The target is DNA polymerase III subunit chi, from Pseudomonadota.

Target sequence: MLQRVDFYILNSHQDQDRWRILSTLLGRQWLKGHRFHIHCRDQNECAELDSFLWQSDITDFLPHHRLDTEFAGDSPITLGHPQSWPEKRDILVNFDLHLPEAMHSFERVLEIVVQDPVWLDAQRDHYRQFKKMGLTPQIHKLG

Starting nanobody, numbered sequentially along the chain: EVQLVESGGGVVQPGGSLRLSCVASRIIIRISVIAWYRQTPGNQRDWLATINSKGRTAYADSVKGRFTVSRDNAKNTVYLQMNSLRPEDTALYYCRDERRGYWGQGTLVTVSS

In silico complex, binder last:
């Protein structure tokens, strides 16, 4: 049952900085035993992010697997897209412009927002939707 | 051709220990990310432990404190030391090069009660 929402707001205008911040967050939260699902907009973004995480020495020791591949192992970090969801995980990282209905099965939702007009508009809409659900997102401004 | 070859599996009593080896050819373990998985019949492969190129490690909760991953770069080998073995540890054990997606053939571990 969804209990907590966190928005990480970056000073950057570069979309790619969301993935760098994701790497840092996974490193900290993994050490605390959480199981993550990363929700991408589509299959291509899922594949690119998977490659990015394997090539970063901050995250390459953290096992992560795409659910849309023939490998179906159990990992602490899974990656998916609208047609690819895990059974049960603790924390959803949402990289989609839309809030997925599956978010209600997670305990926590994280979003990482850059200073891009499309993402800022989506964030405002997501904030309103969470407020209507009785959830006040916690705001983390990162420099 | 890249190959990962697991060895060291066998039959052991509960509470016993085994050390598995993952020997690589045509890739360099020192700069690789190697993980251990296990699989029981009819189930998916479960991640157990990972060691990255800088020697950082991570473990699944089910094996933390009992299993230790390590490496010997001179032998191009990664090890899985398994202590305090239980019947539920019975499985086929695989190593994998996570960046390149190569799997070994597996080595069977049987813990008889």
């Amino acid at each position: 049952m969804l209990q907590r929402v966190d928005f990480y707001i970056l000073n950057s205008h570069q979309d790619q900085d969301r993935w760098r911040i994701l790497s840092t967050l996974l490193g900290r939260q993994w050490l605390k035993g959480h199981r993550f699902h990363i929700h991408c907009r589509d299959q291509n973004e899922c594949a690119e992010l998977d490659s990015f995480l394997w090539q970063s020495d901050i995250t390459d020791f953290l096992p992560h697997h795409r659910l849309d591949t023939e490998f179906a192992g159990d990992s602490p970090i899974t990656l998916g897209h609208p047609q690819s969801w895990p059974e049960k995980r603790d924390i959803l990282v949402n990289f989609d412009l839309h809030l997925p209905e599956a978010m209600h099965s997670f305990e926590r939702v994280l979003e990482i927002v850059v200073q891009d007009p499309v993402w800022l508009d989506a964030q405002r809409d997501h904030y309103r939707q969470f407020k209507k659900m009785g959830l006040t997102p916690q705001i983390h401004k990162l420099g | 051709e890249v190959q990962l070859v697991e060895s060291g599996g066998g039959v052991v009593q509960p509470g016993g220990s085994l050390r598995l080896s993952c020997v690589a050819s045509r890739i360099i373990i020192r700069i690789s990310v190697i993980a251990w998985y296990r699989q029981t019949p009819g189930n998916q492969r479960d991640w157990l432990a990972t060691i990255n190129s800088k020697g950082r490690t991570a473990y699944a909760d089910s094996v933390k404190g009992r299993f230790t991953v390590s490496r010997d770069n001179a032998k191009n080998t990664v090890y899985l030391q398994m202590n305090s073995l239980r019947p539920e540890d019975t499985a086929l054990y695989y190593c994998r090069d996570e960046r390149r997606g190569y799997w070994g053939q597996g080595t069977l571990v049987t813990v008889s009660s």

All structures and binding outcomes here were computed, and none was measured in an experiment.

## Trial 1: CDR1 and CDR2

Changing valine 33 to asparagine, threonine 50 to serine, asparagine 52 to leucine and arginine 56 to aspartate was predicted to reduce affinity. Binder Val33 had packed on target Asp60, Asn52 had hydrogen-bonded to it, and Thr50, Asn52 and Arg56 had all lain against target Phe61. The variant had no reliable pose. Leucine cannot make that hydrogen bond, and aspartate may have been repelled by the acidic surface, but no single change could be blamed.

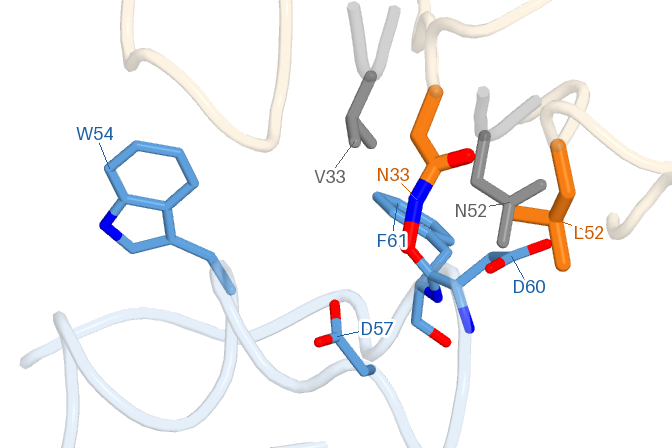
Asparagine 52 to leucine and valine 33 to asparagine near target Asp60 and Phe61, with old side chains gray, new ones orange and target residues blue. Only one of the repeated predictions is pictured each time, with dashes for its possible hydrogen bonds; the discussion ignores those that don't recur across predictions.

## Trial 2: CDR2 and CDR3

Serine 53 to aspartate, lysine 54 to arginine, alanine 58 to serine and arginine 99 to lysine yielded a looser predicted binder, with no dependable placement. Binder Lys54 and Arg99 had formed salt bridges with target Asp57 and Asp60, respectively, and Arg99 had also hydrogen-bonded to the target's Trp54 backbone. Both positive charges survived, so altered geometry, or the new acid near Asp60, may have been responsible.

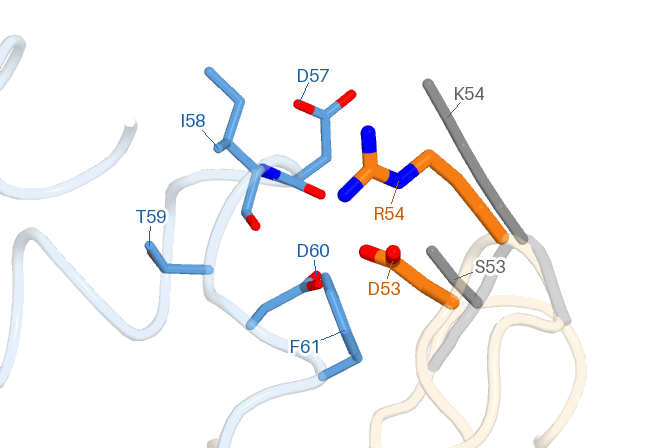
Lysine 54 to arginine and serine 53 to aspartate, overlaid on the earlier pose near target Asp57 and Asp60.

## Trial 3: All three CDRs

With isoleucine 28 to serine, isoleucine 34 to valine, alanine 58 to glycine and arginine 99 to leucine, predicted recognition was better, and this became the baseline. Binder positions 28 and 34 made no steady contact before or after, and Gly58 only grazed target Phe61. Leu99 packed on target Ser51, giving up the arginine's salt bridge and hydrogen bond.

The pose shifted. Binder Val33 and Asn52 left target Asp60, while binder Thr50 gained target Trp54, Trp47 gained Phe61 and Gln44 gained Asp74. Trading polar contacts for aromatic packing may have helped, though no change was isolated.

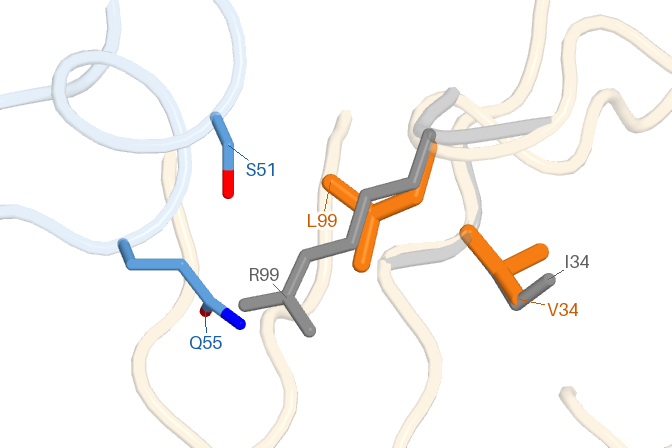
Arginine 99 to leucine and isoleucine 34 to valine, with target Ser51 and Gln55.

## Trial 4: Position 50

Once threonine 50 to methionine was in the sequence, expected affinity was much lower. This CDR2 threonine had packed on target Trp54 and Phe61, and the variant found no convincing pose. Methionine generally suits aromatic neighbors, so the old contacts did not explain the loss.

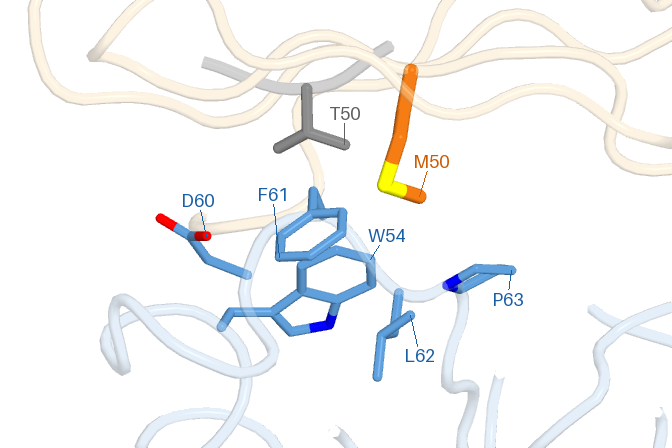
Threonine 50 to methionine near target Trp54, Phe61 and Pro63.

## Trial 5: Positions 53 and 96

The sequence containing serine 53 to glutamate and arginine 96 to lysine bound far more loosely in the prediction, without a settled orientation. Binder Ser53 had hydrogen-bonded to target Gln55, while Arg96 in CDR3 had bonded to the target's Glu70 backbone and packed on Phe71. Lysine lacks arginine's flat guanidinium group, which suits both jobs, but glutamate could equally have caused the drop.

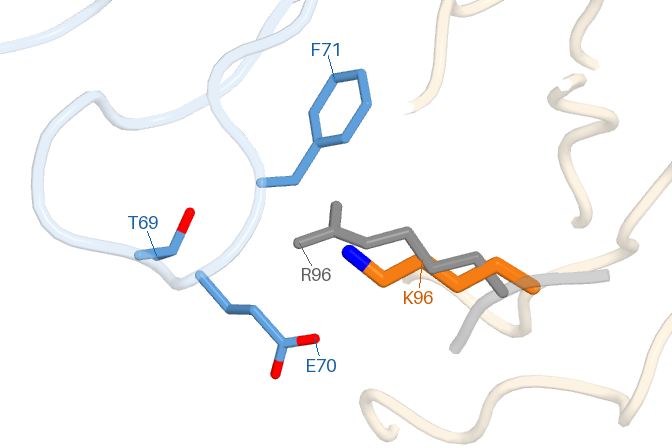
Arginine 96 to lysine beside target Glu70 and Phe71.

## Trial 6: Position 58

After glycine 58 to glutamate, predicted affinity was far lower and the complex was poorly defined. The CDR2 glycine had just brushed target Phe61. A long acidic side chain probably fitted badly beside that ring, with target Asp60 nearby.

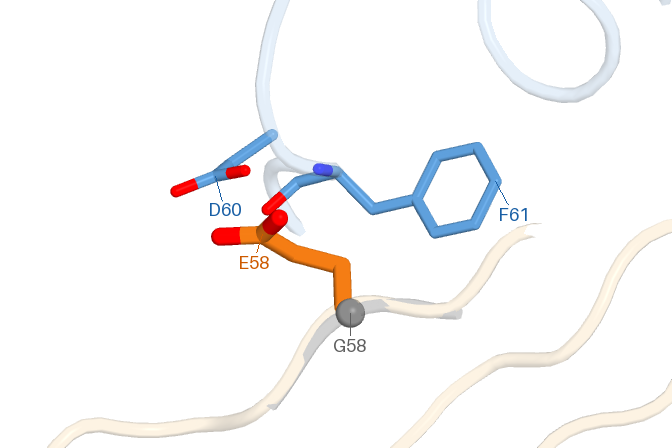
Glycine 58 to glutamate, overlaid on the earlier pose near target Asp60 and Phe61.

## Trial 7: Positions 56, 58, 96 and 98

Arginine 56 to leucine, glycine 58 to arginine, arginine 96 to tyrosine and glutamate 98 to phenylalanine were predicted to reduce affinity sharply. Binder Arg56 had hydrogen-bonded to the backbone of target Ser56 and Thr59 and packed on Asp57 and Phe61. Leucine cannot supply those bonds. Binder Arg96 and Glu98, which had lain on target Phe71 and Trp54, went too, and no trustworthy pose remained to separate the effects.

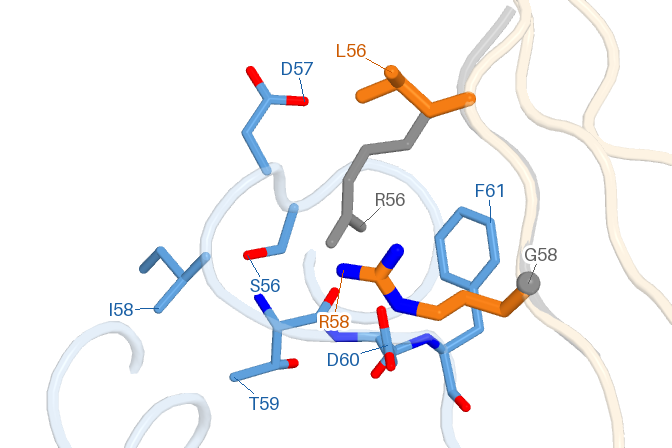
Arginine 56 to leucine and glycine 58 to arginine, overlaid near target Ser56, Thr59 and Phe61.

## Trial 8: Positions 50, 52, 96 and 99

Threonine 50 to alanine, asparagine 52 to aspartate, arginine 96 to tyrosine and leucine 99 to isoleucine yielded a much looser predicted binder that could not be placed reliably. Binder Asn52 had hydrogen-bonded to the target's Trp54 backbone, and aspartate lacks its donor group. Alanine offered less surface to target Trp54 and Phe61, while the other changes altered residues facing target Phe71 and Ser51. Any of these might have contributed.

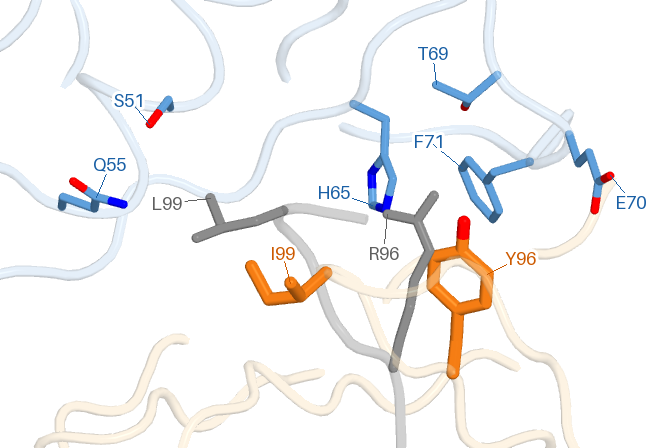
Arginine 96 to tyrosine and leucine 99 to isoleucine, with target Ser51, Glu70 and Phe71.

## Trial 9: Positions 52 and 96

In the variant with asparagine 52 to phenylalanine and arginine 96 to lysine, predicted recognition was far poorer, with no clear pose. Phenylalanine could not keep binder Asn52's hydrogen bond to the target's Trp54 backbone and may have crowded target Phe61. Lys96 was shared with trial 5, making it a suspect as well, but it was never tested alone.

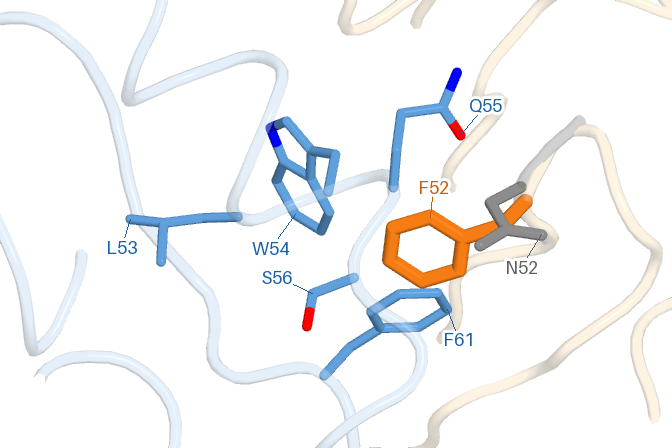
Asparagine 52 to phenylalanine, overlaid on the earlier pose near target Trp54 and Phe61.

## Trial 10: Position 53

With serine 53 to alanine in place, expected affinity was much lower and the binding mode became uncertain. The change removed only the hydroxyl of a CDR2 residue that had hydrogen-bonded to target Gln55. That suggested the hydroxyl mattered in this baseline, through the bond or through the loop's shape.

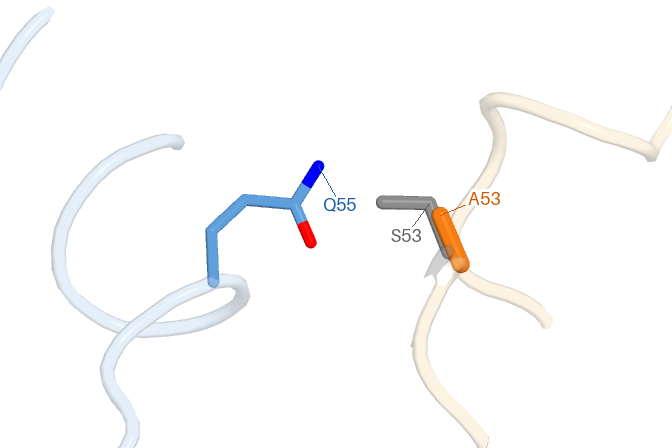
Serine 53 to alanine, overlaid on the earlier pose beside target Gln55.

## Trial 11: Position 58

The sequence containing glycine 58 to valine was modelled to bind far more loosely, with no firm placement. Valine is uncharged, so charge alone could not account for both this result and the glutamate one. More likely, the space beside target Phe61 was too tight for a branched or long side chain.

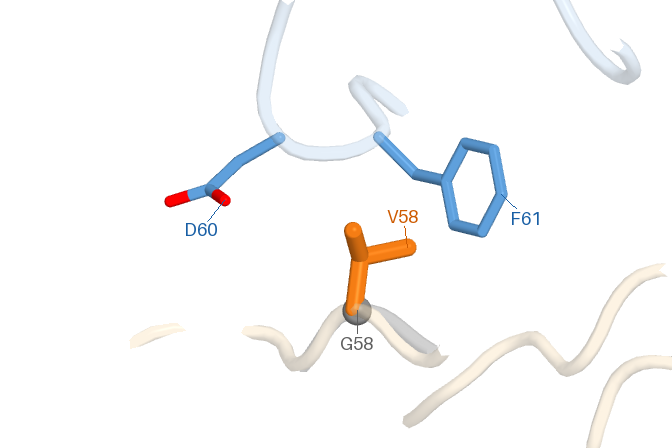
Glycine 58 to valine, overlaid on the earlier pose near target Asp60 and Phe61.

## Trial 12: Position 53

After serine 53 to asparagine, computed affinity was far lower and no dependable pose emerged. Asparagine can form hydrogen bonds, yet it did not substitute for the serine facing target Gln55. Size and geometry apparently counted as well as polarity.

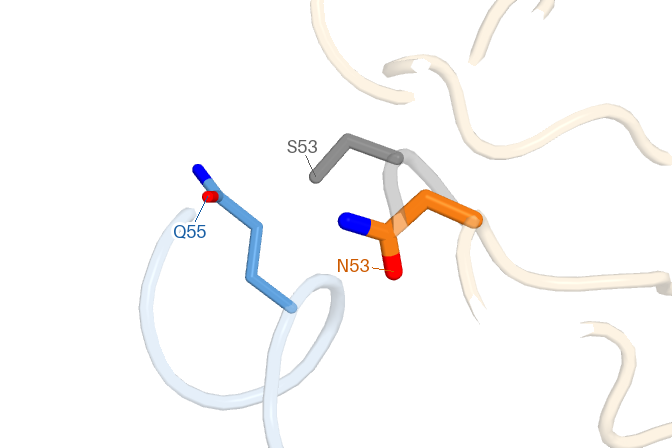
Serine 53 to asparagine beside target Gln55.

## Trial 13: Position 98

Glutamate 98 to alanine was predicted to reduce affinity greatly, leaving the complex ill defined. This CDR3 glutamate had packed on target Trp54. A glutamate's methylene groups can lie against an aromatic ring, and alanine was probably too short to do the same.

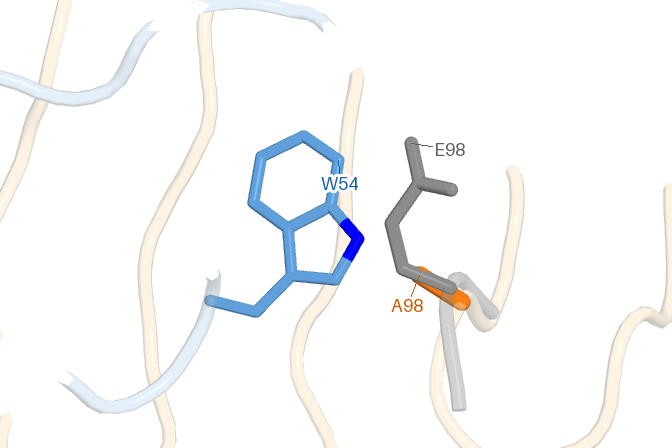
Glutamate 98 to alanine, overlaid on the earlier pose beside target Trp54.

## Trial 14: Positions 50 and 58

Threonine 50 to methionine with glycine 58 to alanine yielded a much tighter predicted binder, which became the baseline. Binder Met50 kept target Trp54 and Phe61 and reached Pro63. Ala58, the starting residue restored, now packed on target Trp30, Phe61 and Pro63. The pose shifted, bringing framework Tyr37 and Trp47 onto target His65, with a hydrogen bond from Tyr37. Binder Gln44 left target Gly73 and Asp74, and Arg45 stopped packing on Ala72.

The same methionine had scored badly alone in trial 4, so its benefit depended on Ala58. The added methyl group may have seated CDR2 on this hydrophobic patch in a way that accommodated the longer side chain. Alanine was not tested alone on this baseline.

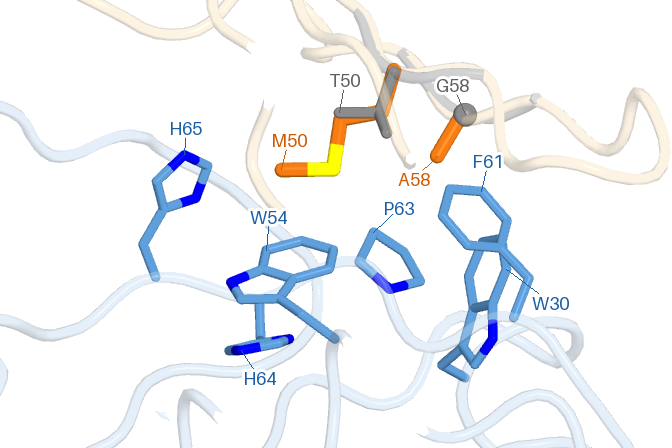
Threonine 50 to methionine and glycine 58 to alanine, with target Trp30, Trp54, Phe61 and Pro63.

## Trial 15: Position 50

In the methionine 50 to phenylalanine variant, predicted recognition was better, and it was carried forward as the baseline. Binder Phe50 retained target Trp54, Phe61 and Pro63 and extended to His64 and His65 on a strand. The broad, rigid ring probably filled this largely aromatic site more completely. The gain came despite the loss of binder Tyr37's packing on His65 and of backbone hydrogen bonds from binder Arg45 and Trp47 to target Ala72.

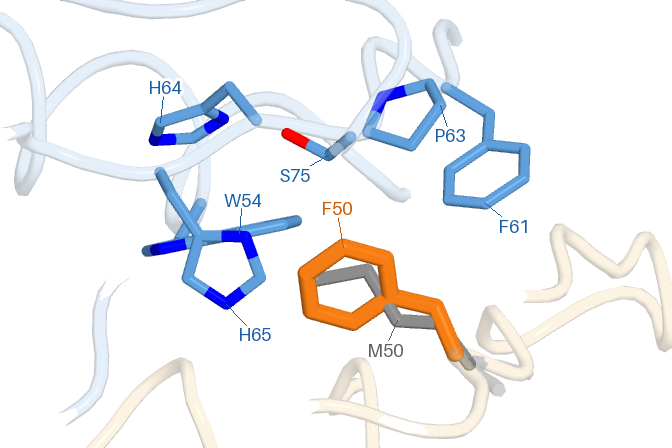
Methionine 50 to phenylalanine among target Trp54, Phe61, Pro63, His64 and His65.

## Trial 16: Positions 33 and 50

Once valine 33 to leucine and phenylalanine 50 to serine were introduced, expected affinity was far lower, and no credible pose was found. A small polar serine could hardly cover the target surface that Phe50 had spanned, making it the likelier cause. However, binder Val33 in CDR1 had packed on target Trp54, and leucine may have disturbed that fit too.

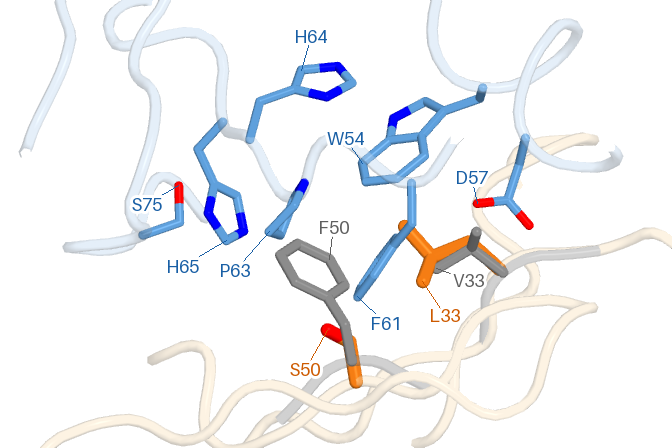
Phenylalanine 50 to serine and valine 33 to leucine, overlaid near target Trp54, Phe61 and His65.

## Trial 17: Positions 50, 52, 56 and 96

The sequence containing phenylalanine 50 to tyrosine, asparagine 52 to glycine, arginine 56 to tyrosine and arginine 96 to tyrosine bound far more loosely in the model, with its placement unresolved. Binder Asn52 and Arg56 had packed on target Phe61, and Arg96 on Phe71. Glycine removed a packing side chain, and Tyr50 may have buried an unpaired hydroxyl, but their separate effects remained unknown.

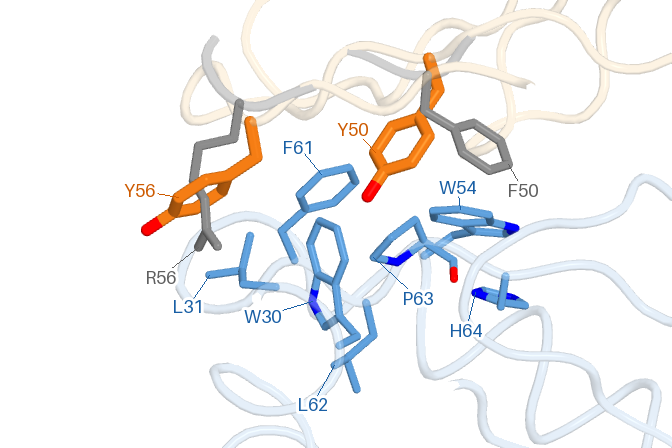
Phenylalanine 50 to tyrosine and arginine 56 to tyrosine, overlaid near target Trp54, Phe61 and Pro63.

## Trial 18: Position 53

After serine 53 to phenylalanine, predicted affinity was much lower, and the variant had no reliable pose. Binder Ser53 had no steady target contact in this baseline, so a lost interaction did not explain the result. Together with the alanine and asparagine results, this hinted that serine supported the shape of CDR2.

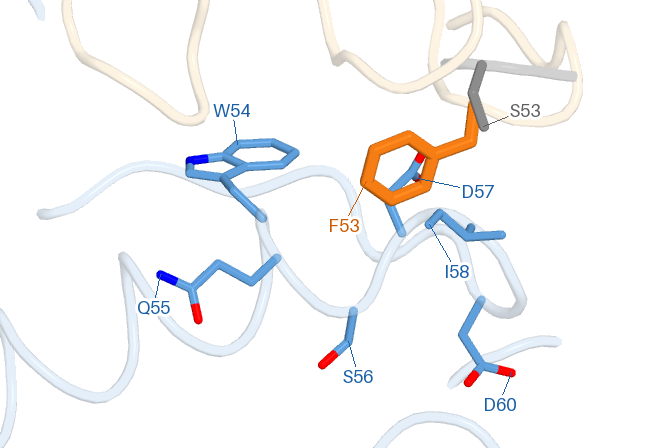
Serine 53 to phenylalanine, overlaid on the earlier pose near target Trp54, Gln55 and Asp57.

## The final design and what the target favors

The best design came from trial 15, with a confidently modelled interface and far better predicted binding than the start. Its net changes were isoleucine 28 to serine, isoleucine 34 to valine, threonine 50 to phenylalanine and arginine 99 to leucine.

Final sequence: EVQLVESGGGVVQPGGSLRLSCVASRISIRISVVAWYRQTPGNQRDWLAFINSKGRTAYADSVKGRFTVSRDNAKNTVYLQMNSLRPEDTALYYCRDELRGYWGQGTLVTVSS

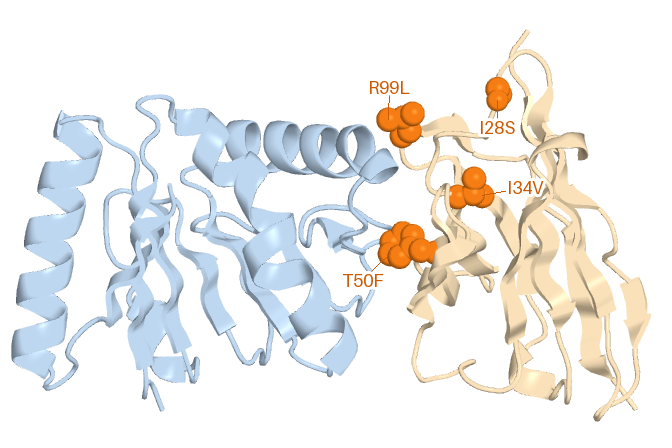
The final complex, with the target pale blue, the binder pale orange and side chains that differ from the start as orange spheres.

The predictions favor close hydrophobic packing around target Trp54, Phe61 and Pro63. Binder position 50 does best with phenylalanine, which also reaches His64 and His65, paired with a small alanine at 58 against Trp30, Phe61 and Pro63. Around this core, binder Val33 and Glu98 cover target Trp54, Asn52 and Arg56 flank Phe61, and Leu99 rests on Gln55. The framework contributes too: Tyr37 hydrogen-bonds to target His65, Trp47 packs on His65, Asp74 and Ser75, and Tyr37 and Trp103 join CDR3's Arg96 on target Phe71.

The predictions argue against branched or long side chains at 58, methionine at 50 with glycine at 58, trimming Glu98 to alanine, and replacing Ser53. They also lean toward keeping Asn52, Arg56 and Arg96, although those were only changed in combinations. The starting salt bridges to target Asp57 and Asp60 appear dispensable, as the best predicted interface has neither.